# Substitutions in a minibinder against a bacterial NYN domain-containing protein

A tyrosine on one of the target's helices is the landmark of this site, with several binder side chains gathered around it. The target is a bacterial NYN domain-containing protein, and the binder is a helical miniprotein of 63 residues.

Target sequence: MAREFKNHAYIDANNLYKGINSLGWRLDFKRFRRFLQDRHAVKKAYIFIGFIAANAGLYRDLQNWGYTVIFKPTVPGYKGKVKGNCDGELILQVMADFASDSSDPCEKAVIVTGDGDFACLINYLEPRSRLEILLSPVEAQCSILLKKATPKVTYLEQMKGKLELILPKLSEQK

Starting binder: MSEKDYTKENLKKLVKRARKALKNGPDEAEAMILIAEFLDFFFFGSPEIAEEAAKGMAELRNQ

Folding the sequences together gives this model.
Amino acid sequence: MAREFKNHAYIDANNLYKGINSLGWRLDFKRFRRFLQDRHAVKKAYIFIGFIAANAGLYRDLQNWGYTVIFKPTVPGYKGKVKGNCDGELILQVMADFASDSSDPCEKAVIVTGDGDFACLINYLEPRSRLEILLSPVEAQCSILLKKATPKVTYLEQMKGKLELILPKLSEQK
Amino acid sequence: MSEKDYTKENLKKLVKRARKALKNGPDEAEAMILIAEFLDFFFFGSPEIAEEAAKGMAELRNQ
């Protein structure tokens, strides 16, 4: 049970990044990948992120840190937001991984978001005992729809010491 | 930082800092800090600002 990595994580990158940044710190994606493995038995971590060709270095880093990068369309959306594109790709990936013919099956899902648009996914997973945990960046920003869908929520704001990106200081003088 | 801080004007200031650092040969610490700041613009900025921020990060990686 504890040592078999049977779970997948499905990460809403935009919601995660913005949530953590609003707390005044930056997420270390390498430490977060390790946390997902060590705490939640994650063998595959999907990260859903917008595609810009000049970002090849970023996407390579995420892959090297152990993420499977899934690109969402970057079509300008209503009021400059691309709501729903990440929702569809993420939900489809979960459904594909749970299909009986999946080549890389998922025992339980770790869903990483505070966006209430994913409440339908949580409501699907929870009664089927397929939800490992909902990881939401900030409790105050977590949709009430998600909080009502499952009691299994961890707020990443509580985990700064484990997950914070430590940036070096430049103010050294000779 | 709020989304209001991720403007085209503030991105231009960041780009100027990055180009000055590249001219002087930034060490790993300077590159980490600049990349982290560009990443903020990628996530918080408008689509046009995100595109420009990505180019700034790519320049730092190609030194």
């Amino acid at each position: 049970m504890a040592r078999e990595f049977k779970n997948h994580a499905y990460i809403d990158a935009n919601n995660l990044y913005k949530g953590i940044n609003s707390l005044g710190w930056r997420l270390d994606f390498k430490r977060f990948r390790r946390f997902l493995q060590d705490r939640h038995a994650v063998k595959k971590a999907y990260i859903f992120i917008g595609f810009i060709a000049a970002n090849a270095g970023l996407y390579r880093d995420l892959q090297n840190w152990g993420y499977t990068v899934i690109f969402k369309p970057t079509v300008p959306g209503y009021k400059g937001k691309v709501k729903g594109n990440c929702d569809g790709e993420l939900i489809l990936q979960v459904m594909a991984d749970f299909a009986s013919d999946s080549s890389d099956p998922c025992e339980k899902a770790v869903i990483v978001t505070g966006d209430g648009d994913f409440a339908c996914l949580i409501n699907y997973l929870e009664p089927r005992s397929r939800l490992e945990i909902l990881l939401s960046p900030v409790e105050a920003q977590c949709s009430i729809l998600l909080k009502k869908a499952t009691p299994k929520v961890t707020y990443l704001e509580q985990m700064k010491g484990k997950l914070e990106l430590i940036l070096p200081k430049l103010s050294e003088q000779k | 930082m709020s989304e209001k801080d991720y403007t085209k004007e503030n991105l231009k200031k960041l780009v100027k800092r990055a180009r000055k650092a590249l001219k002087n040969g930034p060490d790993e610490a300077e590159a980490m800090i600049l990349i982290a700041e560009f990443l903020d613009f990628f996530f918080f900025g408008s689509p046009e600002i995100a595109e420009e921020a990505a180019k700034g990060m790519a320049e730092l990686r190609n030194q």

That tyrosine is the target's Tyr17, and the binder meets it with helix 2. Each trial is compared with the parent sequence, meaning the best design up to that point. All structures and binding effects here are computed, and none has been tested experimentally.

## Trial 1: Ile49Phe

The binder's Ile49, in helix 3, has no steady contact with the target. Phenylalanine here is predicted to weaken binding, and the variant has no reliable pose. Contacts do not explain this, though the ring might disturb the binder's own packing.

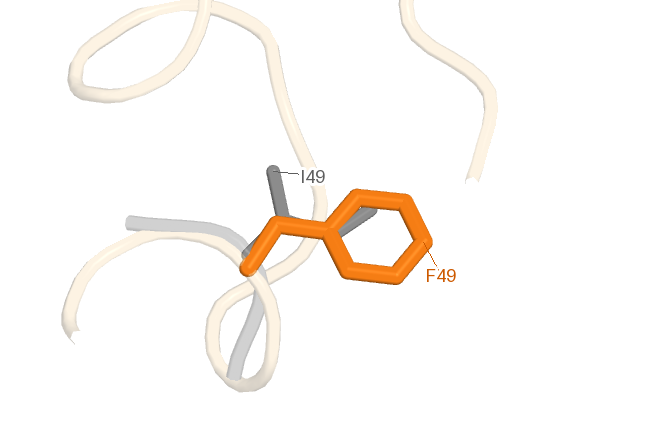
Ile49Phe, with the old side chain gray and the new one orange; target residues, blue in these close-ups, are too distant to appear here. Only one of the repeated predictions is pictured each time, with dashes for its possible hydrogen bonds; the text goes by what most predictions agree on, which may be fewer bonds.

## Trial 2: Pro47Ile

Pro47, early in binder helix 3, also lacks a lasting target contact. With isoleucine the modelled interface deteriorates, and the binder's placement becomes uncertain. Proline often suits the start of a helix, so the cost may be structural.

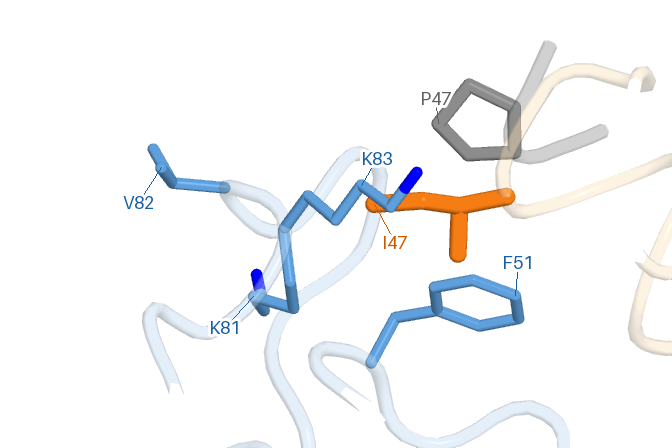
Pro47Ile near target Phe51, Lys81, Val82 and Lys83.

## Trial 3: Glu37Leu + Ala54His

Binder Glu37, in helix 2, only grazes target Arg26, while binder Ala54, in helix 3, rests against the target loop of Ile52, Ala54 and Asn55. The pair is expected to reduce affinity sharply. No dependable pose emerges. Histidine may crowd the loop, but either substitution could be responsible.

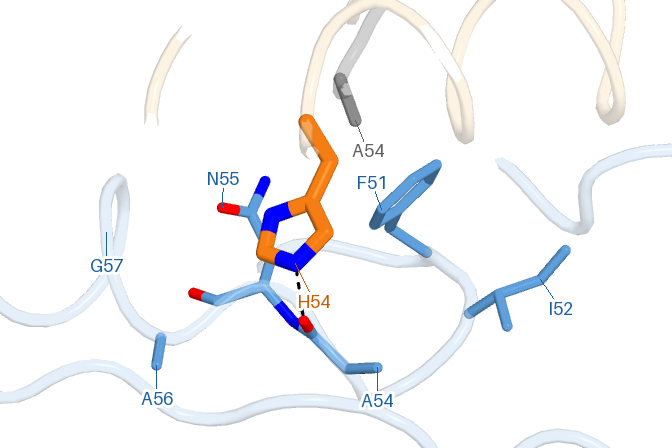
Ala54His beside the target stretch from Phe51 to Gly57.

## Trial 4: Ile33Glu

Ile33 in binder helix 2 lies against target Leu170. Glutamate is predicted to destabilize the complex, and the model cannot place the binder with confidence. A short, acidic side chain is probably a poor partner for this nonpolar patch.

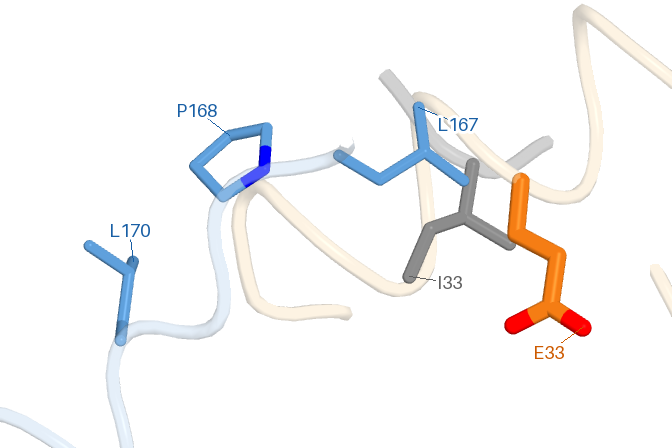
Ile33Glu with target Leu167, Pro168 and Leu170.

## Trial 5: Phe42Gly + Phe43Met

Both rings belong to binder helix 2. Phe42 contacts target Ile49 and Ile52, and Phe43 contacts Ala13, Asn14, Tyr17 and Ile49. The modelled interface deteriorates severely, leaving no trustworthy pose. Removing both rings likely costs much buried surface, though their shares cannot be separated here.

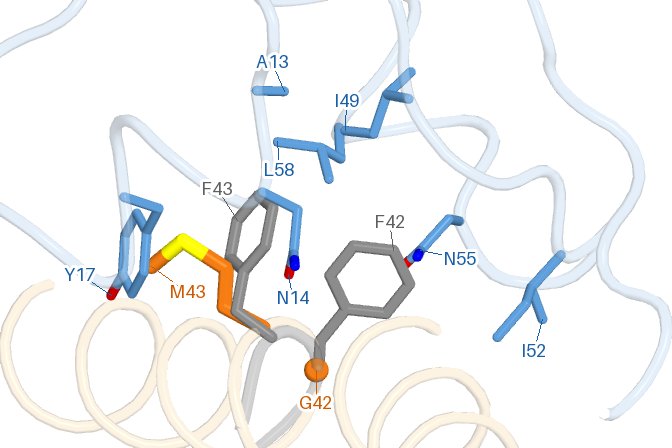
Phe42Gly + Phe43Met laid onto the parent's pose, among target Ala13, Asn14, Tyr17, Ile49 and Ile52.

## Trial 6: Ala36Arg

Ala36, midway along binder helix 2, sits against target Arg26 and Leu167. Arginine is predicted to weaken binding greatly, and no clear docking arrangement remains. It plausibly brings too much bulk, along with a positive charge next to the target's own arginine.

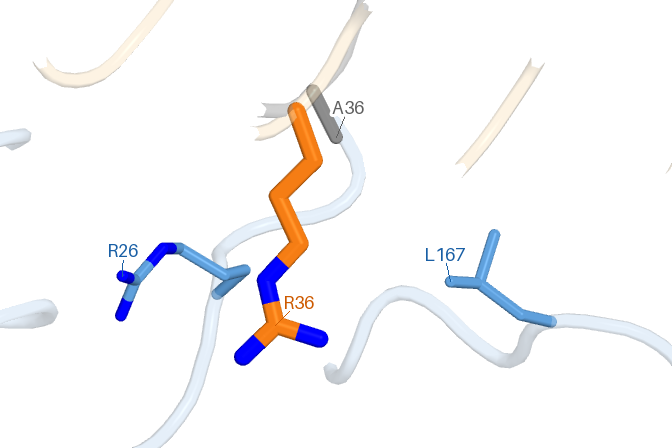
Ala36Arg beside target Arg26 and Leu167.

## Trial 7: Phe43Gln

Here the binder's Phe43, nestled among target Ala13, Asn14, Tyr17 and Ile49, changes alone. A large loss of affinity is expected, and the pose becomes unreliable. A flexible, polar amide presumably cannot replace the ring's broad hydrophobic face.

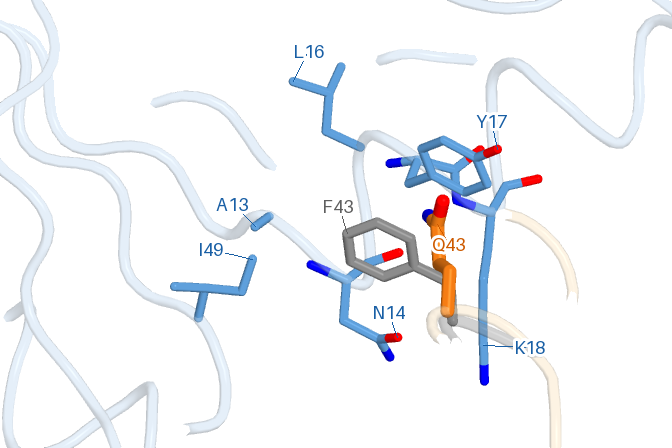
Phe43Gln laid onto the parent's pose, near target Ala13, Asn14, Tyr17 and Ile49.

## Trial 8: Phe44Leu

Phe44 in binder helix 2 leans on target Tyr17, Lys18 and Asn21. With leucine the modelled interface improves, and this variant becomes the parent sequence. Leucine keeps the same partners, while binder Ile33 gains contact with target Leu167 and binder Asp40 loses its hydrogen bond to target Asn21. A smaller aliphatic group may sit more comfortably against this helix.

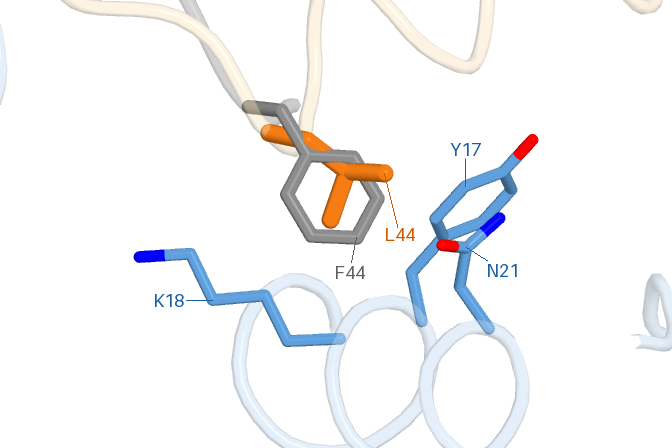
Phe44Leu against target Tyr17, Lys18 and Asn21.

## Trial 9: Ile33Arg + Leu39Gln

On binder helix 2, Ile33 now touches target Leu167 and Leu170, and Leu39 touches Tyr17 and Leu58. Together the substitutions are predicted to strengthen binding, so both join Leu44 in the parent sequence.

Arg33 keeps both leucine contacts and adds a hydrogen bond to the backbone of target Pro168. Gln39 retains only Tyr17. Elsewhere, binder Ala54 picks up target Asn55 and binder Ala36 loses target Leu167. Unlike glutamate, arginine has a long nonpolar stem and a tip that can donate to a carbonyl. That may explain the gain, but neither substitution is tested alone.

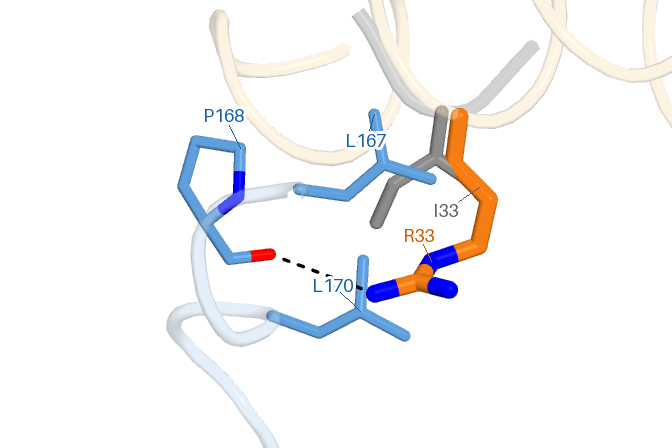
Ile33Arg alongside target Leu167, Pro168 and Leu170.

## Trial 10: Ala54Tyr

The binder's Ala54 fits against the target's Ile52, Ala54 and Asn55. Tyrosine is predicted to destabilize the complex strongly, with no credible pose left. This single substitution suggests there is little room between helix 3 and the target loop.

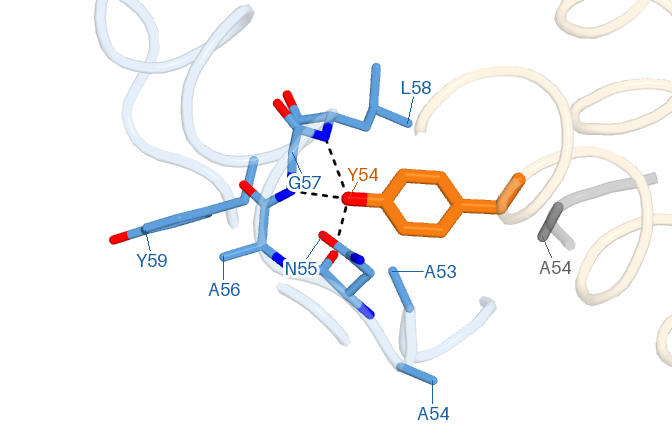
Ala54Tyr beside the target stretch from Ala53 to Tyr59.

## Trial 11: Glu30Ala + Arg61His

Binder Glu30, in helix 2, contacts target Leu170. Binder Arg61, in helix 3, touches target Gly57 and forms a salt bridge with Asp61. Affinity is expected to fall steeply with this pair.

Ala30 hardly reaches Leu170, and His61 keeps Gly57 but not the salt bridge. Binder Gln39 also loses target Tyr17, and binder Phe42 loses target Asn55. Histidine is shorter than arginine and mostly neutral, so the missing charge pair is a plausible cause, although Ala30 may contribute.

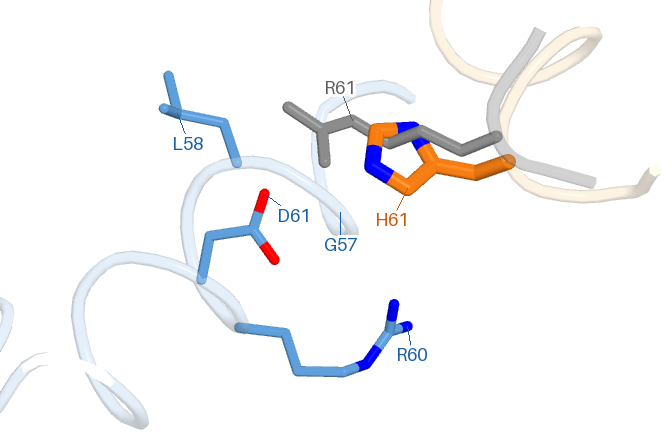
Arg61His near target Gly57, Leu58, Arg60 and Asp61.

## Trial 12: Ala29Val + Lys55His

Ala29 in binder helix 2 meets target Pro168 and Leu170, while Lys55 in helix 3 just brushes target Ala54. Predicted binding is essentially unchanged, and the parent sequence stays. Val29 keeps the same partners, His55 settles against target Ala54, and binder Arg33 gains a hydrogen bond to the backbone of target Leu167. Extra contacts evidently need not bring a net benefit.

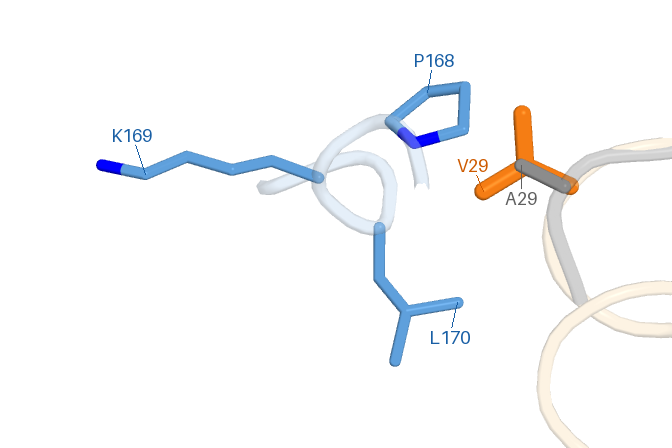
Ala29Val next to target Pro168, Lys169 and Leu170.

## Trial 13: Ala54Glu + Lys55Phe

Binder Ala54 sits against the target's Ile52, Ala54 and Asn55, and neighboring Lys55 scarcely touches that loop. The modelled interface deteriorates markedly.

Glu54 now contacts target Ala53 and Asn55 and hydrogen-bonds to the backbone of Gly57, but gives up Ile52 and Ala54. Phe55 rests on target Ala54, and binder Phe42 loses target Asn55. Crowding at position 54 would fit the histidine and tyrosine results, though Phe55 may share the blame.

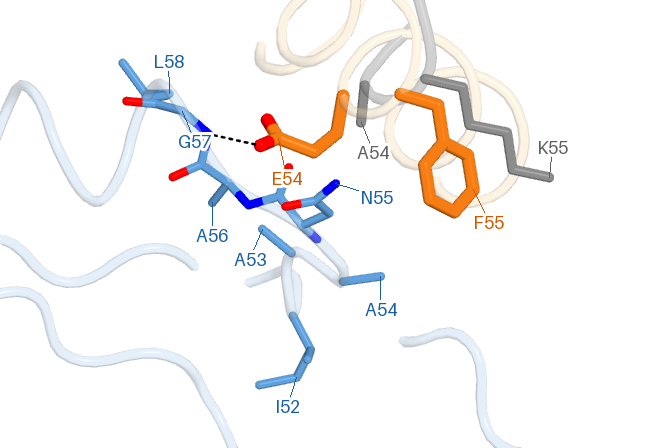
Ala54Glu + Lys55Phe along the target stretch from Ile52 to Leu58.

## Trial 14: Tyr6Leu + Leu44Tyr

Tyr6, in a binder loop, lightly touches target Asn21, and Leu44 lies on Tyr17, Lys18 and Asn21. The combination is predicted to weaken binding drastically and yields no convincing pose. Restoring a ring at position 44 may be unfavorable, but losing Tyr6 could matter too.

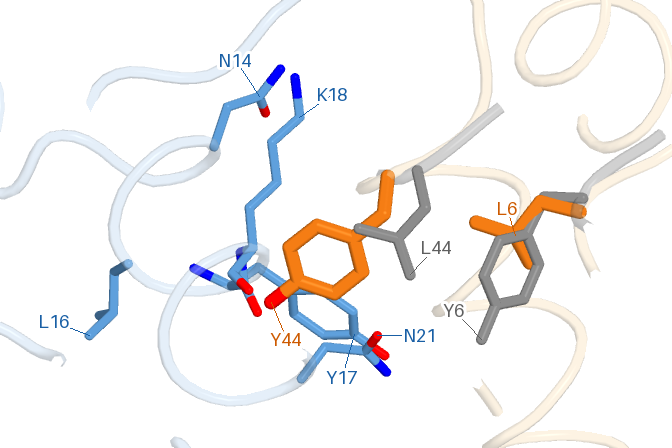
Tyr6Leu + Leu44Tyr laid onto the parent's pose, near target Asn14, Tyr17, Lys18 and Asn21.

## Trial 15: Ser46Asp

Ser46, in the loop between binder helices 2 and 3, makes no persistent target contact. Aspartate leaves expected affinity about the same and is not carried forward. It finds no steady partner either, which probably explains the indifference.

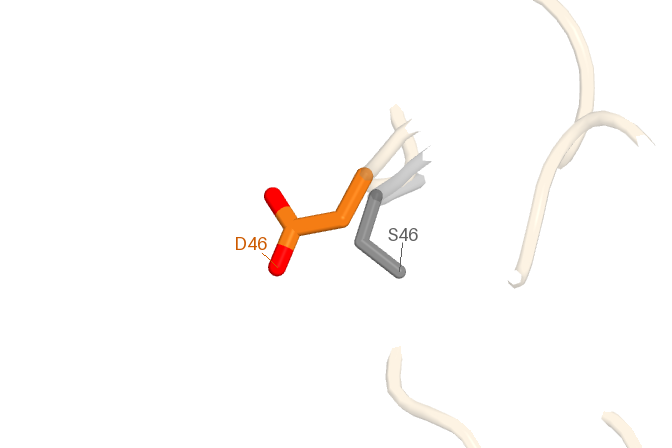
Ser46Asp, with no target residue near enough to draw.

## Trial 16: Phe42His

In the parent sequence, Phe42 covers target Ile49, Ile52, Asn55 and Leu58. Histidine is predicted to destabilize the complex. It still touches Ile52 and hydrogen-bonds to Asn55, while its backbone bonds to target Lys83. These polar gains apparently fail to repay the lost packing on Ile49 and Leu58.

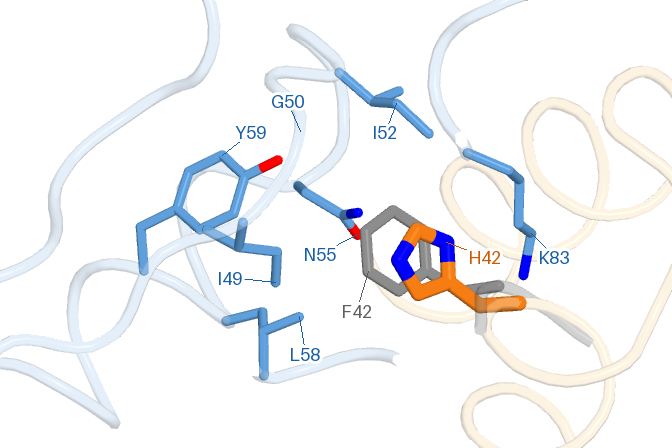
Phe42His among target Ile49, Ile52, Asn55, Leu58 and Lys83.

## Trial 17: Ala36Met + Phe43Trp

Binder Ala36 touches target Arg26, and Phe43 contacts Ala13, Asn14, Tyr17, Ile49 and Leu58. Enlarging both is expected to reduce affinity substantially.

Met36 stays on Arg26, and Trp43 keeps all its partners except Leu58. Binder Gln39 loses target Tyr17, while binder Asp27 gains a hydrogen bond to the backbone of target Ser171. Either larger side chain could be pushing helix 2 out of its preferred position.

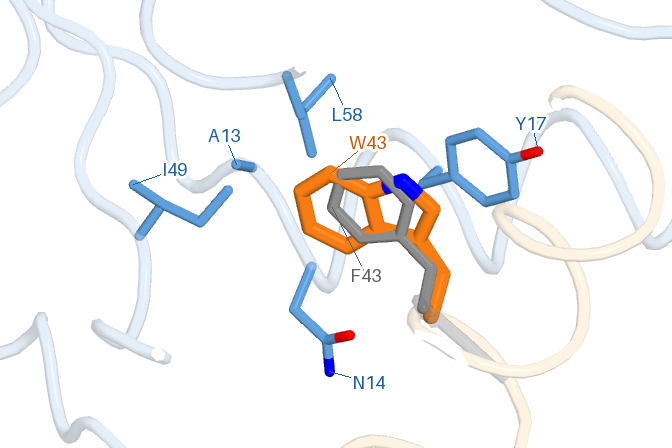
Phe43Trp among target Ala13, Asn14, Tyr17, Ile49 and Leu58.

## Trial 18: Leu44Phe

Binder Leu44, against target Tyr17, Lys18 and Asn21, reverts to the starting residue. The modelled interface deteriorates. Phenylalanine touches the same residues and even restores the hydrogen bond from binder Asp40 to target Asn21. As in trial 8, fit at position 44 seems to matter more than that bond.

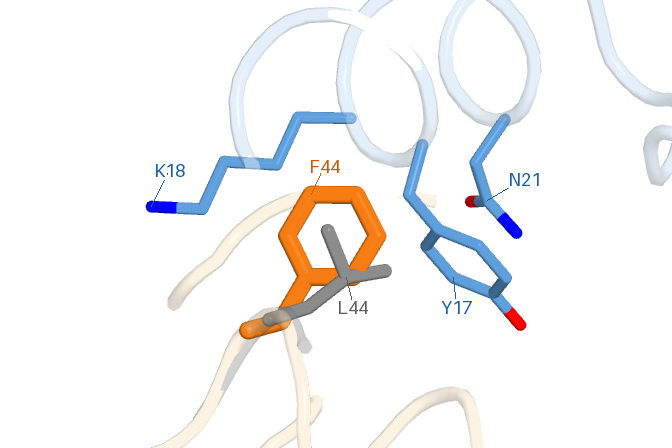
Leu44Phe facing target Tyr17, Lys18 and Asn21.

## Trial 19: Leu44Ile

Binder Leu44, on target Tyr17, Lys18 and Asn21, is exchanged for its isomer. Isoleucine is expected to enhance affinity and enters the parent sequence.

Its partners are unchanged, but binder Asp40 gains packing on target Tyr17, and the backbone of binder Phe43 hydrogen-bonds to target Asn14. Binder Ala54 loses touch with target Ala54. Branching nearer the backbone may let this end of helix 2 settle more snugly.

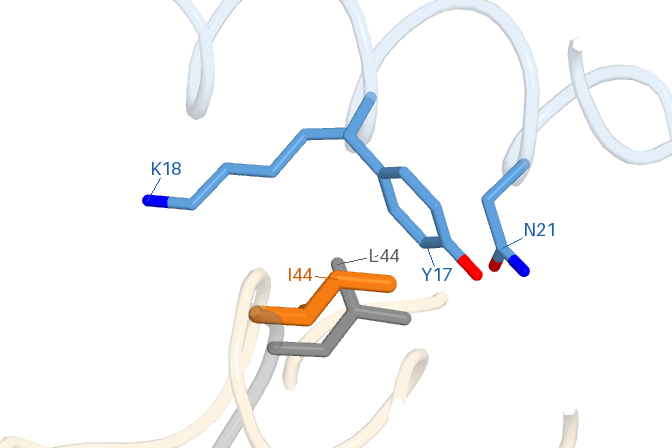
Leu44Ile against target Tyr17, Lys18 and Asn21.

## The resulting design

The best design overall carries Ile33Arg + Leu39Gln + Phe44Ile relative to the start. It is predicted to bind far more strongly, and its interface is modelled with confidence.

Final binder: MSEKDYTKENLKKLVKRARKALKNGPDEAEAMRLIAEFQDFFFIGSPEIAEEAAKGMAELRNQ

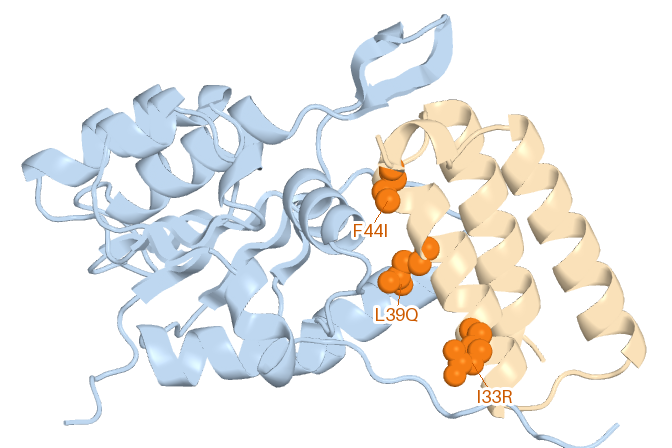
The whole final complex, with the target pale blue, the binder pale orange and side chains that differ from the start as orange spheres.

## What this target wants from a binder

The predictions favor a hydrophobic core on binder helix 2. Phe42 and Phe43 cover the surface spanning target Tyr17, Ile49, Ile52 and Leu58, and a polar replacement at either position fares worse. Position 44 prefers an aliphatic side chain, with isoleucine ahead of leucine and leucine ahead of phenylalanine.

Around that core, the favored design uses Asp40 to hydrogen-bond with target Tyr17 and pair with Arg26, and Arg61 to pair with target Asp61. Asp40 is never varied, and Arg61 changes only alongside another residue. The target's Leu167, Pro168 and Leu170 take nonpolar contacts from binder Ala29, Met32 and the stem of Arg33, whose benefit is seen only together with Gln39.

The models argue for keeping alanine at binder positions 36 and 54, avoiding glutamate at 33, and retaining Pro47 and Ile49. They also caution against trading hydrophobic fit for extra hydrogen bonds.